Client: My target is a PqqD family protein from Ignavibacteriota: MSTFFIPENLAVSDSGFLFLPNTGETFSLNEMGRVIFRMLQQKRSEEEIIAEICSEYQVDRSIVSRDVDDFVSQLKNYSLIKVA

The starting nanobody is: EVQLVESGGGLVQPGGSLRLSCAASGSTVSFYAMAWYRQAPGKGRELVAGINIDGETIYADSVKGRFTISRDNAKNTLYLQMNSLRPEDTAVYYCAFLVETNRFLARARYWGQGTLVTVSS

Backbone model:
């Protein structure tokens, strides 16, 4: 239910550039952004993504949760992901 | 505060070469992902080439092998070397800085006013 998918028209580069041809909007992901985006491409839930980051980097969960939630929200706002 | 000024456009014959420059002020080019776009008359703006903060590059399929994006940090300038130009490359070319919108994502926010490239015999 709360799964995301990547729009078919979104061009994604290995270097983390994202391009929407219909609007001309261009975005770039940093290294961690690419890691998180890859997990979204693999249909991982937001909760699973937060848990993975907390486990790997030993960062406080409240900080990770806030940052990931903001990221996912902005991805939705810019139509870089959609709710399935 | 951040300003981008494109230059180097002009009239060139098919098969010719041009180098576009994007001089930046109010910020340092090495701190941002940057890109070149173009817009032909009556068409939407399209990405031509991008370079991220790590120096990795991307090119539109239509320009691969002919165009090269680069940065000169000492001159605070972004370049687009355009070789083997075709009439289809005729457009106004814009450079852009991509600025972070959160900890993981940046979006194109600052643009120049553009420089016209016309490829015609």

How does it sit, numbering each chain sequentially?

Consultant: All structures and outcomes here come from models, and none has been checked by experiment. CDR3 runs along a target strand, with binder F104, A106 and A108 making backbone hydrogen bonds to target N30, S28 and T26. Binder F104 rests against the target's helices, and L105 covers a neighboring hydrophobic patch. CDR2 meets target S13, S15, F17 and R34, while the framework reaches target F19 and T26.

Client: What about T101S/L105R? T101 hydrogen-bonds to target Q74, and L105 touches target F27, L29, F71, L75, Y78 and L80.

Consultant: Predicted affinity decreases sharply, and the mutant has no reliable placement. Burying a charge in that hydrophobic patch is the likely problem, though T101S may contribute.

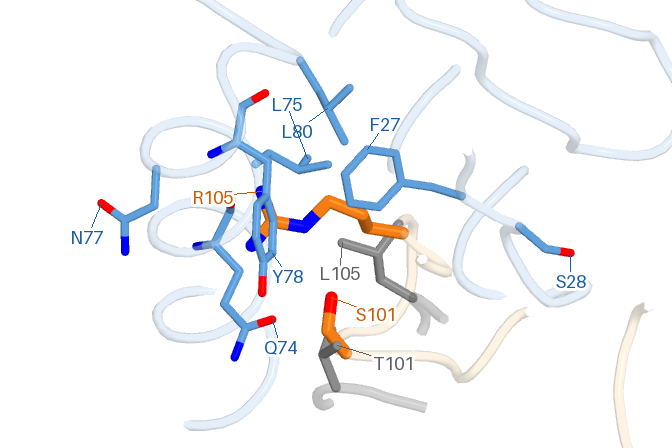
T101S/L105R overlaid on the earlier pose, with old side chains gray, new ones orange and target residues, including F27, Q74 and Y78, blue. Here and below, any dashes link polar atoms that lie close in one sampled model; the text follows the consensus of the predictions, so the two can differ.

Client: And F104Y/A108P? Besides their backbone bonds, F104 contacts target M32, G33, I36, D67 and F71.

Consultant: Predicted affinity increases, making this the incumbent, the design that subsequent changes build on. Y104 keeps those contacts and adds target V68. Proline gives up the bond to target T26 but may stiffen the loop. Either change could be responsible.

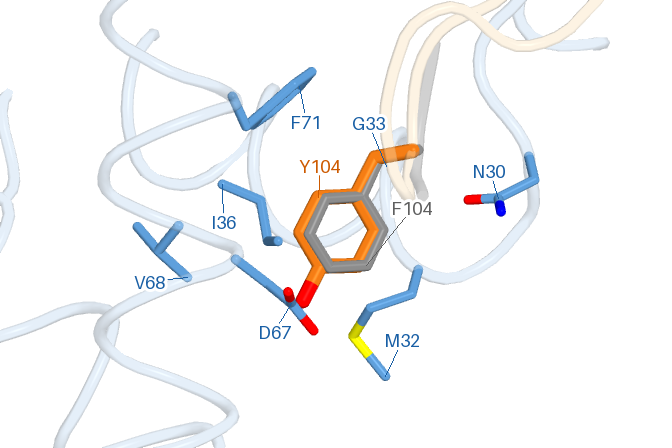
F104Y among target M32, I36, D67, V68 and F71.

Client: What does N52V/T101F/Y104E/A106M do? The old residues hydrogen-bond to target S15, Q74, N30 and S28, respectively.

Consultant: It brings a large decrease in predicted affinity, with no convincing complex. Glutamate probably suits the aromatic ring's largely nonpolar site poorly, but the changes cannot be separated.

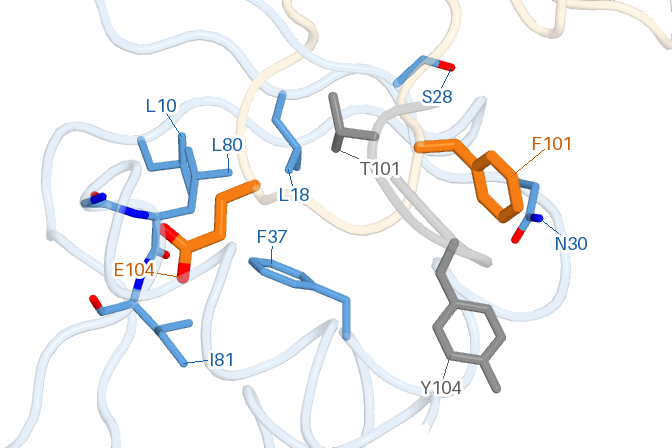
Y104E and T101F overlaid on the earlier pose, with target L18, S28, N30 and F37.

Client: How about D54N/E100V/N102S/R107Y? D54 and E100 graze target R34 and N30; N102 contacts target F71 and Q74, and R107 target F27 and Y78.

Consultant: Predicted affinity decreases steeply, and the binding mode is uncertain. Disturbing N102 and R107 may matter most, since they have the closer contacts.

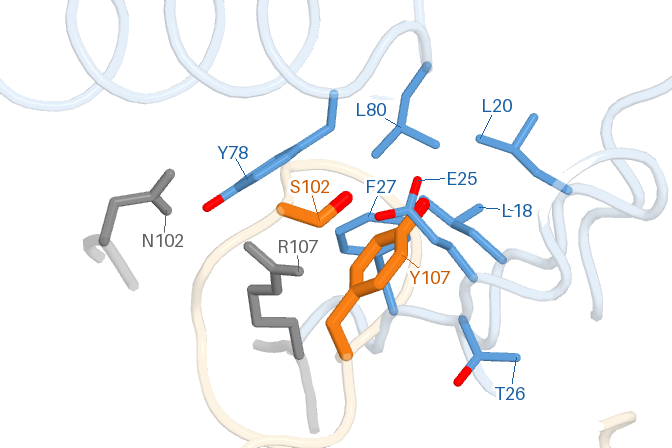
R107Y and N102S overlaid on the earlier pose, with target E25, F27 and Y78.

Client: What of I58L, where isoleucine lies against target S13 and F17?

Consultant: Predicted affinity is about level, so the incumbent stays. Leucine touches the same residues, suggesting that either aliphatic shape fits.

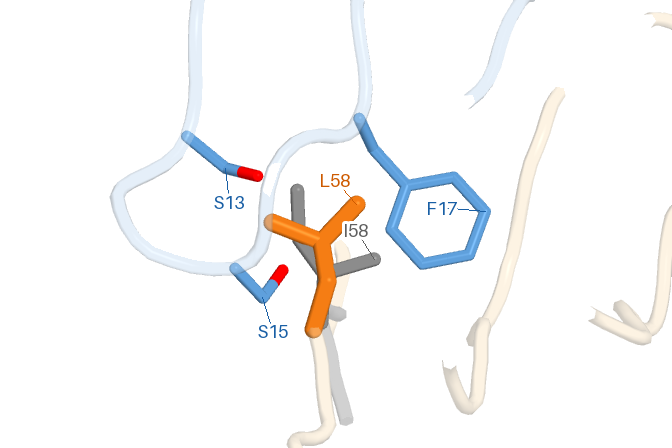
I58L beside target S13, S15 and F17.

Client: And N52H? The asparagine hydrogen-bonds to the backbone of target S15.

Consultant: Predicted affinity decreases. Histidine keeps that bond, adds one to target L29 and leans on target S15 and F17, while binder E56 loses its salt bridge to target R34. The larger ring may unsettle CDR2, but the contacts give no clear explanation.

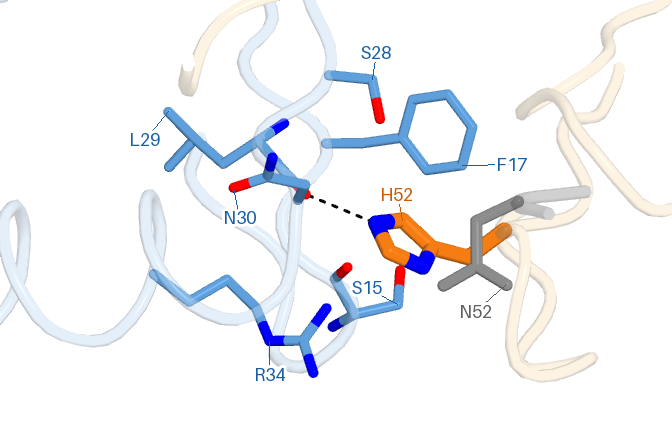
N52H with target S15, F17, L29 and R34.

Client: Does M34L matter? This CDR1 methionine only brushes target F17.

Consultant: Predicted affinity hardly moves, and the change is not kept. Leucine is just as peripheral, which probably explains it.

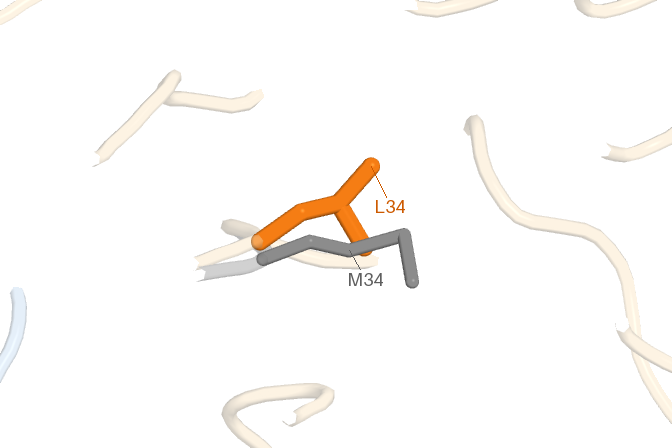
M34L, with no target residue near enough to draw.

Client: What happens with D54V/E56K/T101F/R107Y? D54 grazes target R34 and E56 pairs with it; T101 bonds to target Q74, and R107 contacts target F27 and Y78.

Consultant: A large decrease in predicted affinity follows, without a dependable pose. Lysine could repel target R34, and the new aromatics could disrupt CDR3's hydrogen bonds.

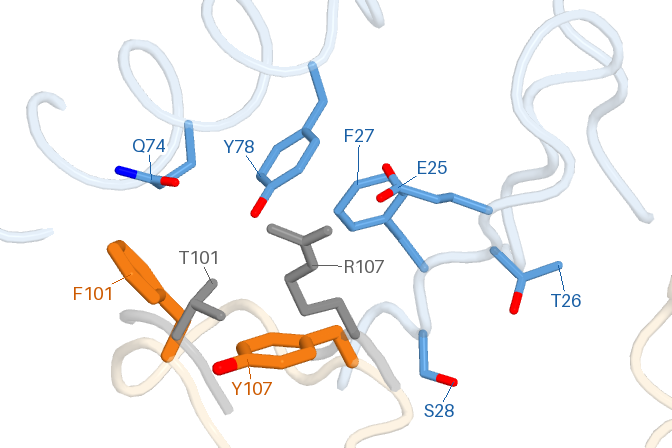
R107Y and T101F near target E25, F27, Q74 and Y78.

Client: And D54E/R103T/Y104D/P108G? R103 forms a salt bridge with target D67, Y104 lies against the helices, and D54 and P108 skim target R34 and T26.

Consultant: Predicted affinity decreases greatly, and no trustworthy arrangement emerges. Trading the ring for a negative charge near target D67 is a plausible cause, and glycine may also loosen the loop.

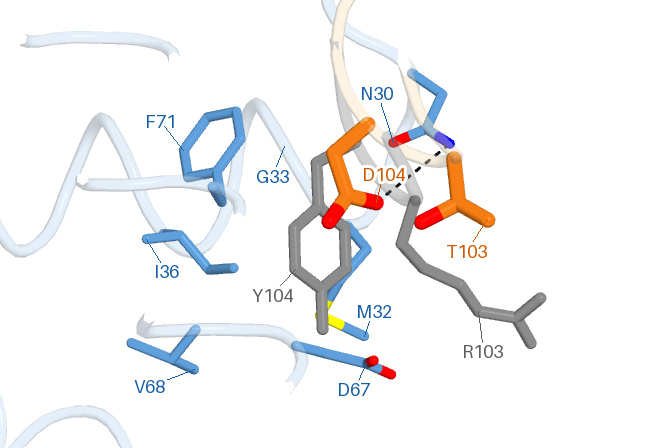
Y104D and R103T with target N30, I36, D67 and F71.

Client: What about R103S alone? Besides pairing with target D67, the arginine bonds through its backbone to target N30.

Consultant: Predicted affinity is essentially unchanged, and the incumbent stands. Serine retains only the backbone bond, so the salt bridge appears dispensable.

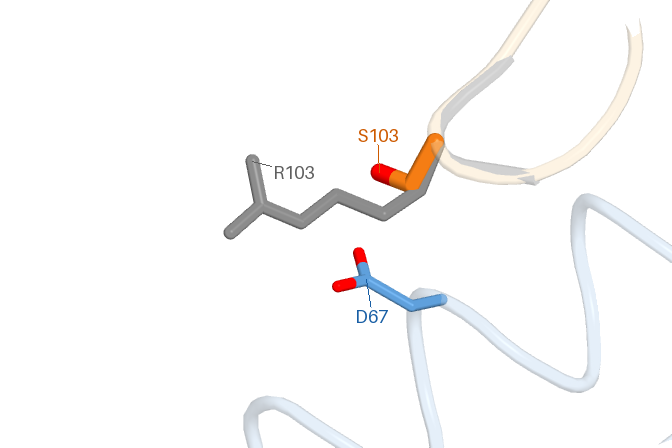
R103S beside target D67.

Client: How does I58H fare, at the position touching target S13 and F17?

Consultant: Predicted affinity increases, and this becomes the incumbent. Histidine touches the same pair, while binder N52 gains contact with target F17 and a bond to the backbone of target L29. Binder E56 loses its salt bridge. Since leucine makes no difference here, a flat, polar ring may better suit this mixed serine and phenylalanine surface.

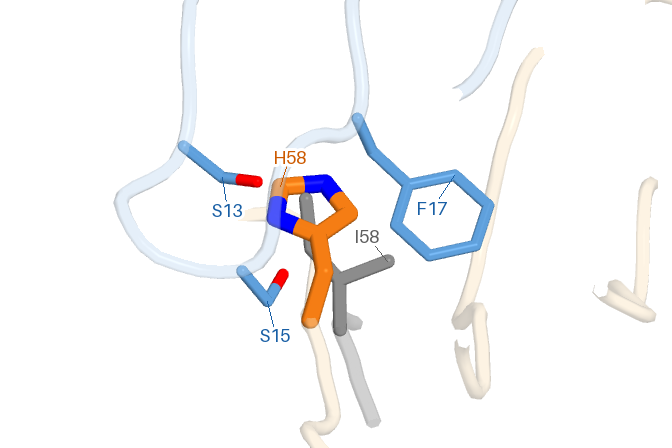
I58H beside target S13, S15 and F17.

Client: And H58V/T101H/R103N/Y104R? These positions meet target S13 and F17, Q74, D67 and the helical site, respectively.

Consultant: This mutant's predicted affinity decreases sharply. R104 forms a salt bridge with target D67 but loses target M32, I36 and V68, and H101 scarcely reaches target Q74. The charge pair probably cannot replace aromatic packing, though the other changes may share the cost.

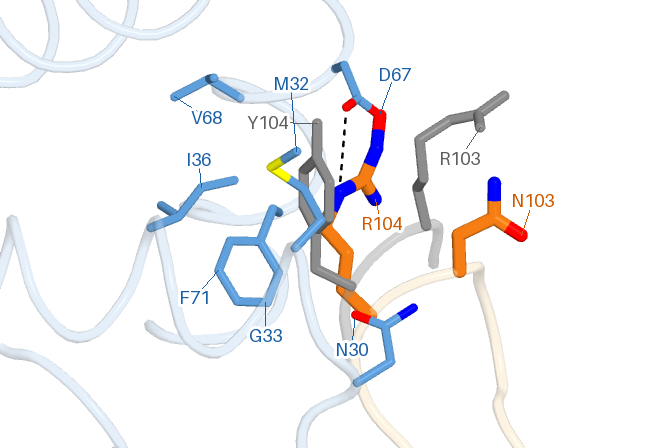
Y104R and R103N among target N30, M32, I36, D67 and F71.

Client: What about E100W, where glutamate hardly reaches target N30?

Consultant: There is no real shift in predicted affinity, so E100 stays. Tryptophan does rest on target N30, but that contact apparently adds little.

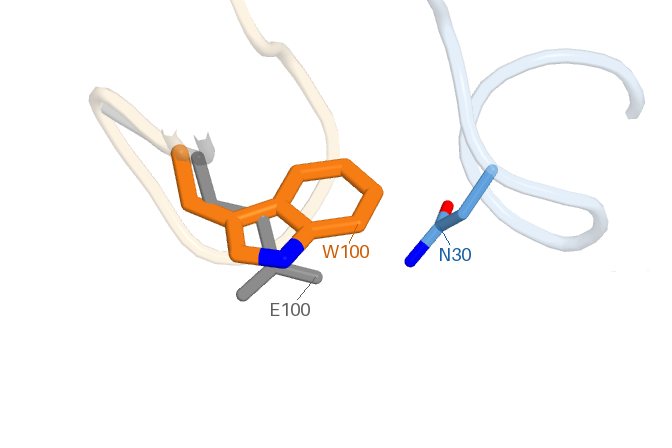
E100W beside target N30.

Client: And Y104I? The tyrosine contacts target M32, G33, I36, D67, V68 and F71.

Consultant: This change alone causes a large decrease in predicted affinity and leaves the pose unresolved. Hydrophobicity seems insufficient: a shorter, branched side chain probably cannot fill the space as a ring does.

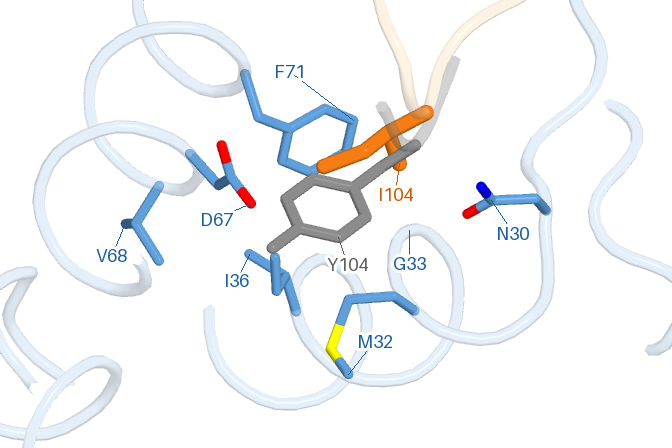
Y104I among target M32, G33, I36, V68 and F71.

Client: What does T101L/L105I do? T101 bonds to target Q74, and L105 touches target F27, L29, F71, L75 and Y78.

Consultant: Predicted affinity decreases. L101 settles on target F27 and Y78, while I105 no longer reaches target L75 or Y78. Binder positions 101 and 102 both lose their hydrogen bonds to target Q74, and the new packing may not repay these losses.

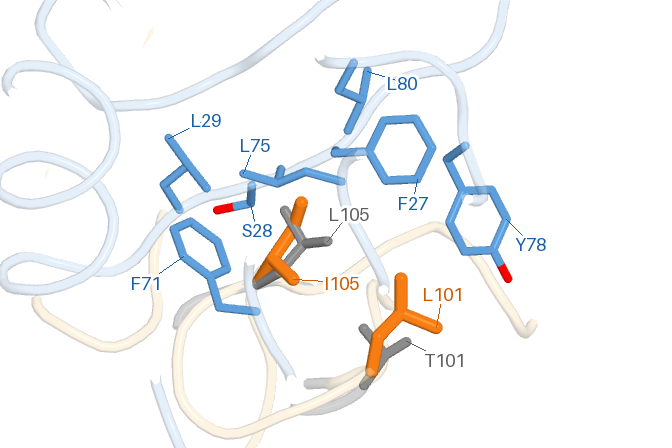
T101L/L105I with target F27, L29, F71, L75 and Y78.

Client: How about I51P/N102K? I51 grazes target F17, while N102 touches target F71 and bonds to target Q74.

Consultant: The decrease in predicted affinity is large. K102 still meets target Q74 but leaves F71, and P51 makes no lasting contact. Binder N52 also loses target S15 and F17, suggesting that proline distorts CDR2, although either change could be at fault.

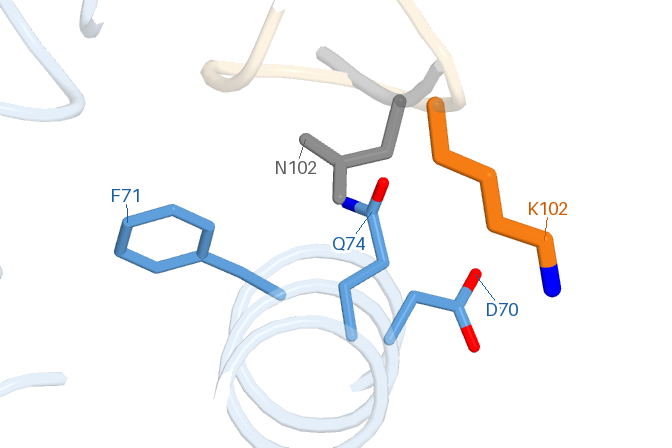
N102K near target D70, F71 and Q74.

Client: And N52K/E56G? N52 bonds to the backbone of target S15 and L29 and touches target F17; E56 rests on target S15.

Consultant: Predicted affinity decreases steeply. Lysine keeps the bonds but sits near the positive target R34, and glycine has no stable contact. Adding a positive charge while removing a nearby acid probably creates repulsion.

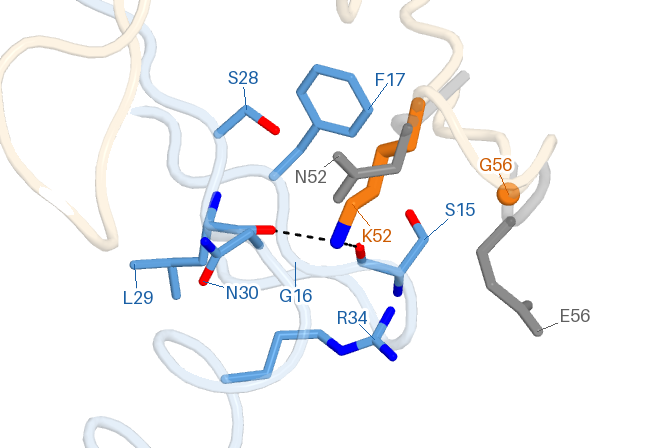
N52K/E56G with target S15, F17, L29 and R34.

Client: What of I51V/T57N/T101L/R107Q? I51 skims target F17, T57 and T101 bond to target S15 and Q74, and R107 engages target E25, F27 and Y78.

Consultant: Here predicted affinity decreases. V51 and N57 behave like their predecessors, and L101 again exchanges target Q74 for F27 and Y78. Q107 keeps only target F27, losing the salt bridge to E25 and the bond to Y78. The lost polar contacts in CDR3 are the likeliest cause.

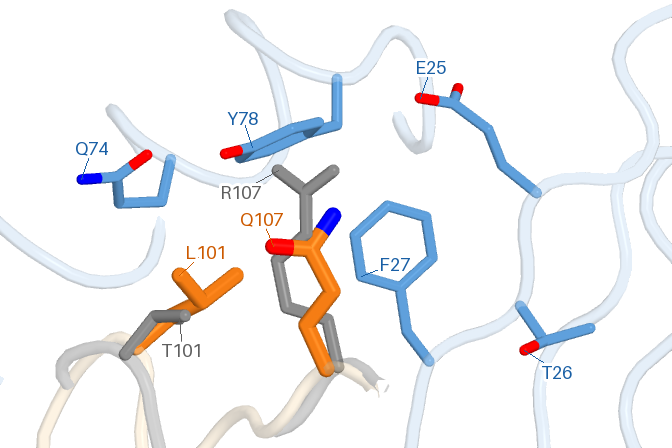
R107Q and T101L near target E25, F27, Q74 and Y78.

Client: And L98F/E100W/T101L/L105I? L98 touches target S28, E100 grazes target N30, T101 bonds to target Q74, and L105 covers the hydrophobic patch.

Consultant: Predicted affinity increases, and the mutant becomes the incumbent. F98 spans target F17, F27 and S28, and W100 rests on target N30. L101 meets target F27 and Y78, and I105 target F27, L29 and F71. Because E100W alone is neutral and T101L/L105I is unfavorable, L98F is a plausible driver, perhaps completing a hydrophobic cluster around target F27. It never appears alone, however, so the gain may need the combination.

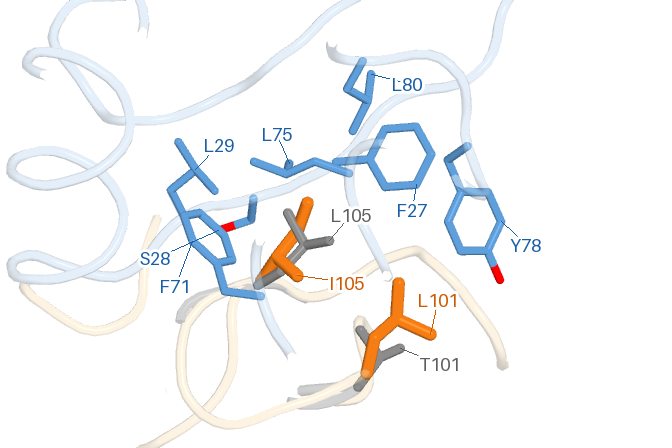
L105I and T101L with target F27, L29, F71 and Y78.

Client: Which design is best overall?

Consultant: This incumbent, carrying I58H/L98F/E100W/T101L/F104Y/L105I/A108P, with a large increase in predicted affinity over the start and a confidently modelled interface. Its sequence is: EVQLVESGGGLVQPGGSLRLSCAASGSTVSFYAMAWYRQAPGKGRELVAGINIDGETHYADSVKGRFTISRDNAKNTLYLQMNSLRPEDTAVYYCAFFVWLNRYIARPRYWGQGTLVTVSS

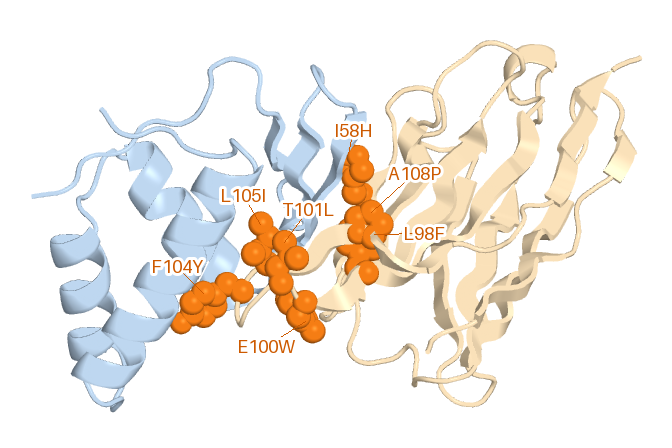
The final complex, with the target pale blue, the binder pale orange and side chains that differ from the start as orange spheres.

Client: So what does this target want from a binder?

Consultant: The predictions favor a CDR3 that pairs its backbone with target S28 and N30 and places an aromatic residue, tyrosine or phenylalanine, at binder position 104. They favor an aliphatic residue at 105 and hydrophobic cover around target F27, although L101 and I105 come out ahead only alongside F98 and W100. Binder N102 and R107 look worth keeping, with the caution that neither is changed alone. In CDR2, they favor compact, polar asparagine at 52 and histidine at 58, both against target F17.

Binder positions 34, 100 and 103 tolerate the single changes tried. The predictions argue against losing the ring at 104 and, less directly, against a charge at 105, proline at 51 and lysines near target R34. Extra contacts alone do not ensure higher predicted affinity, and changes that cost something in one setting can belong to a better design in another.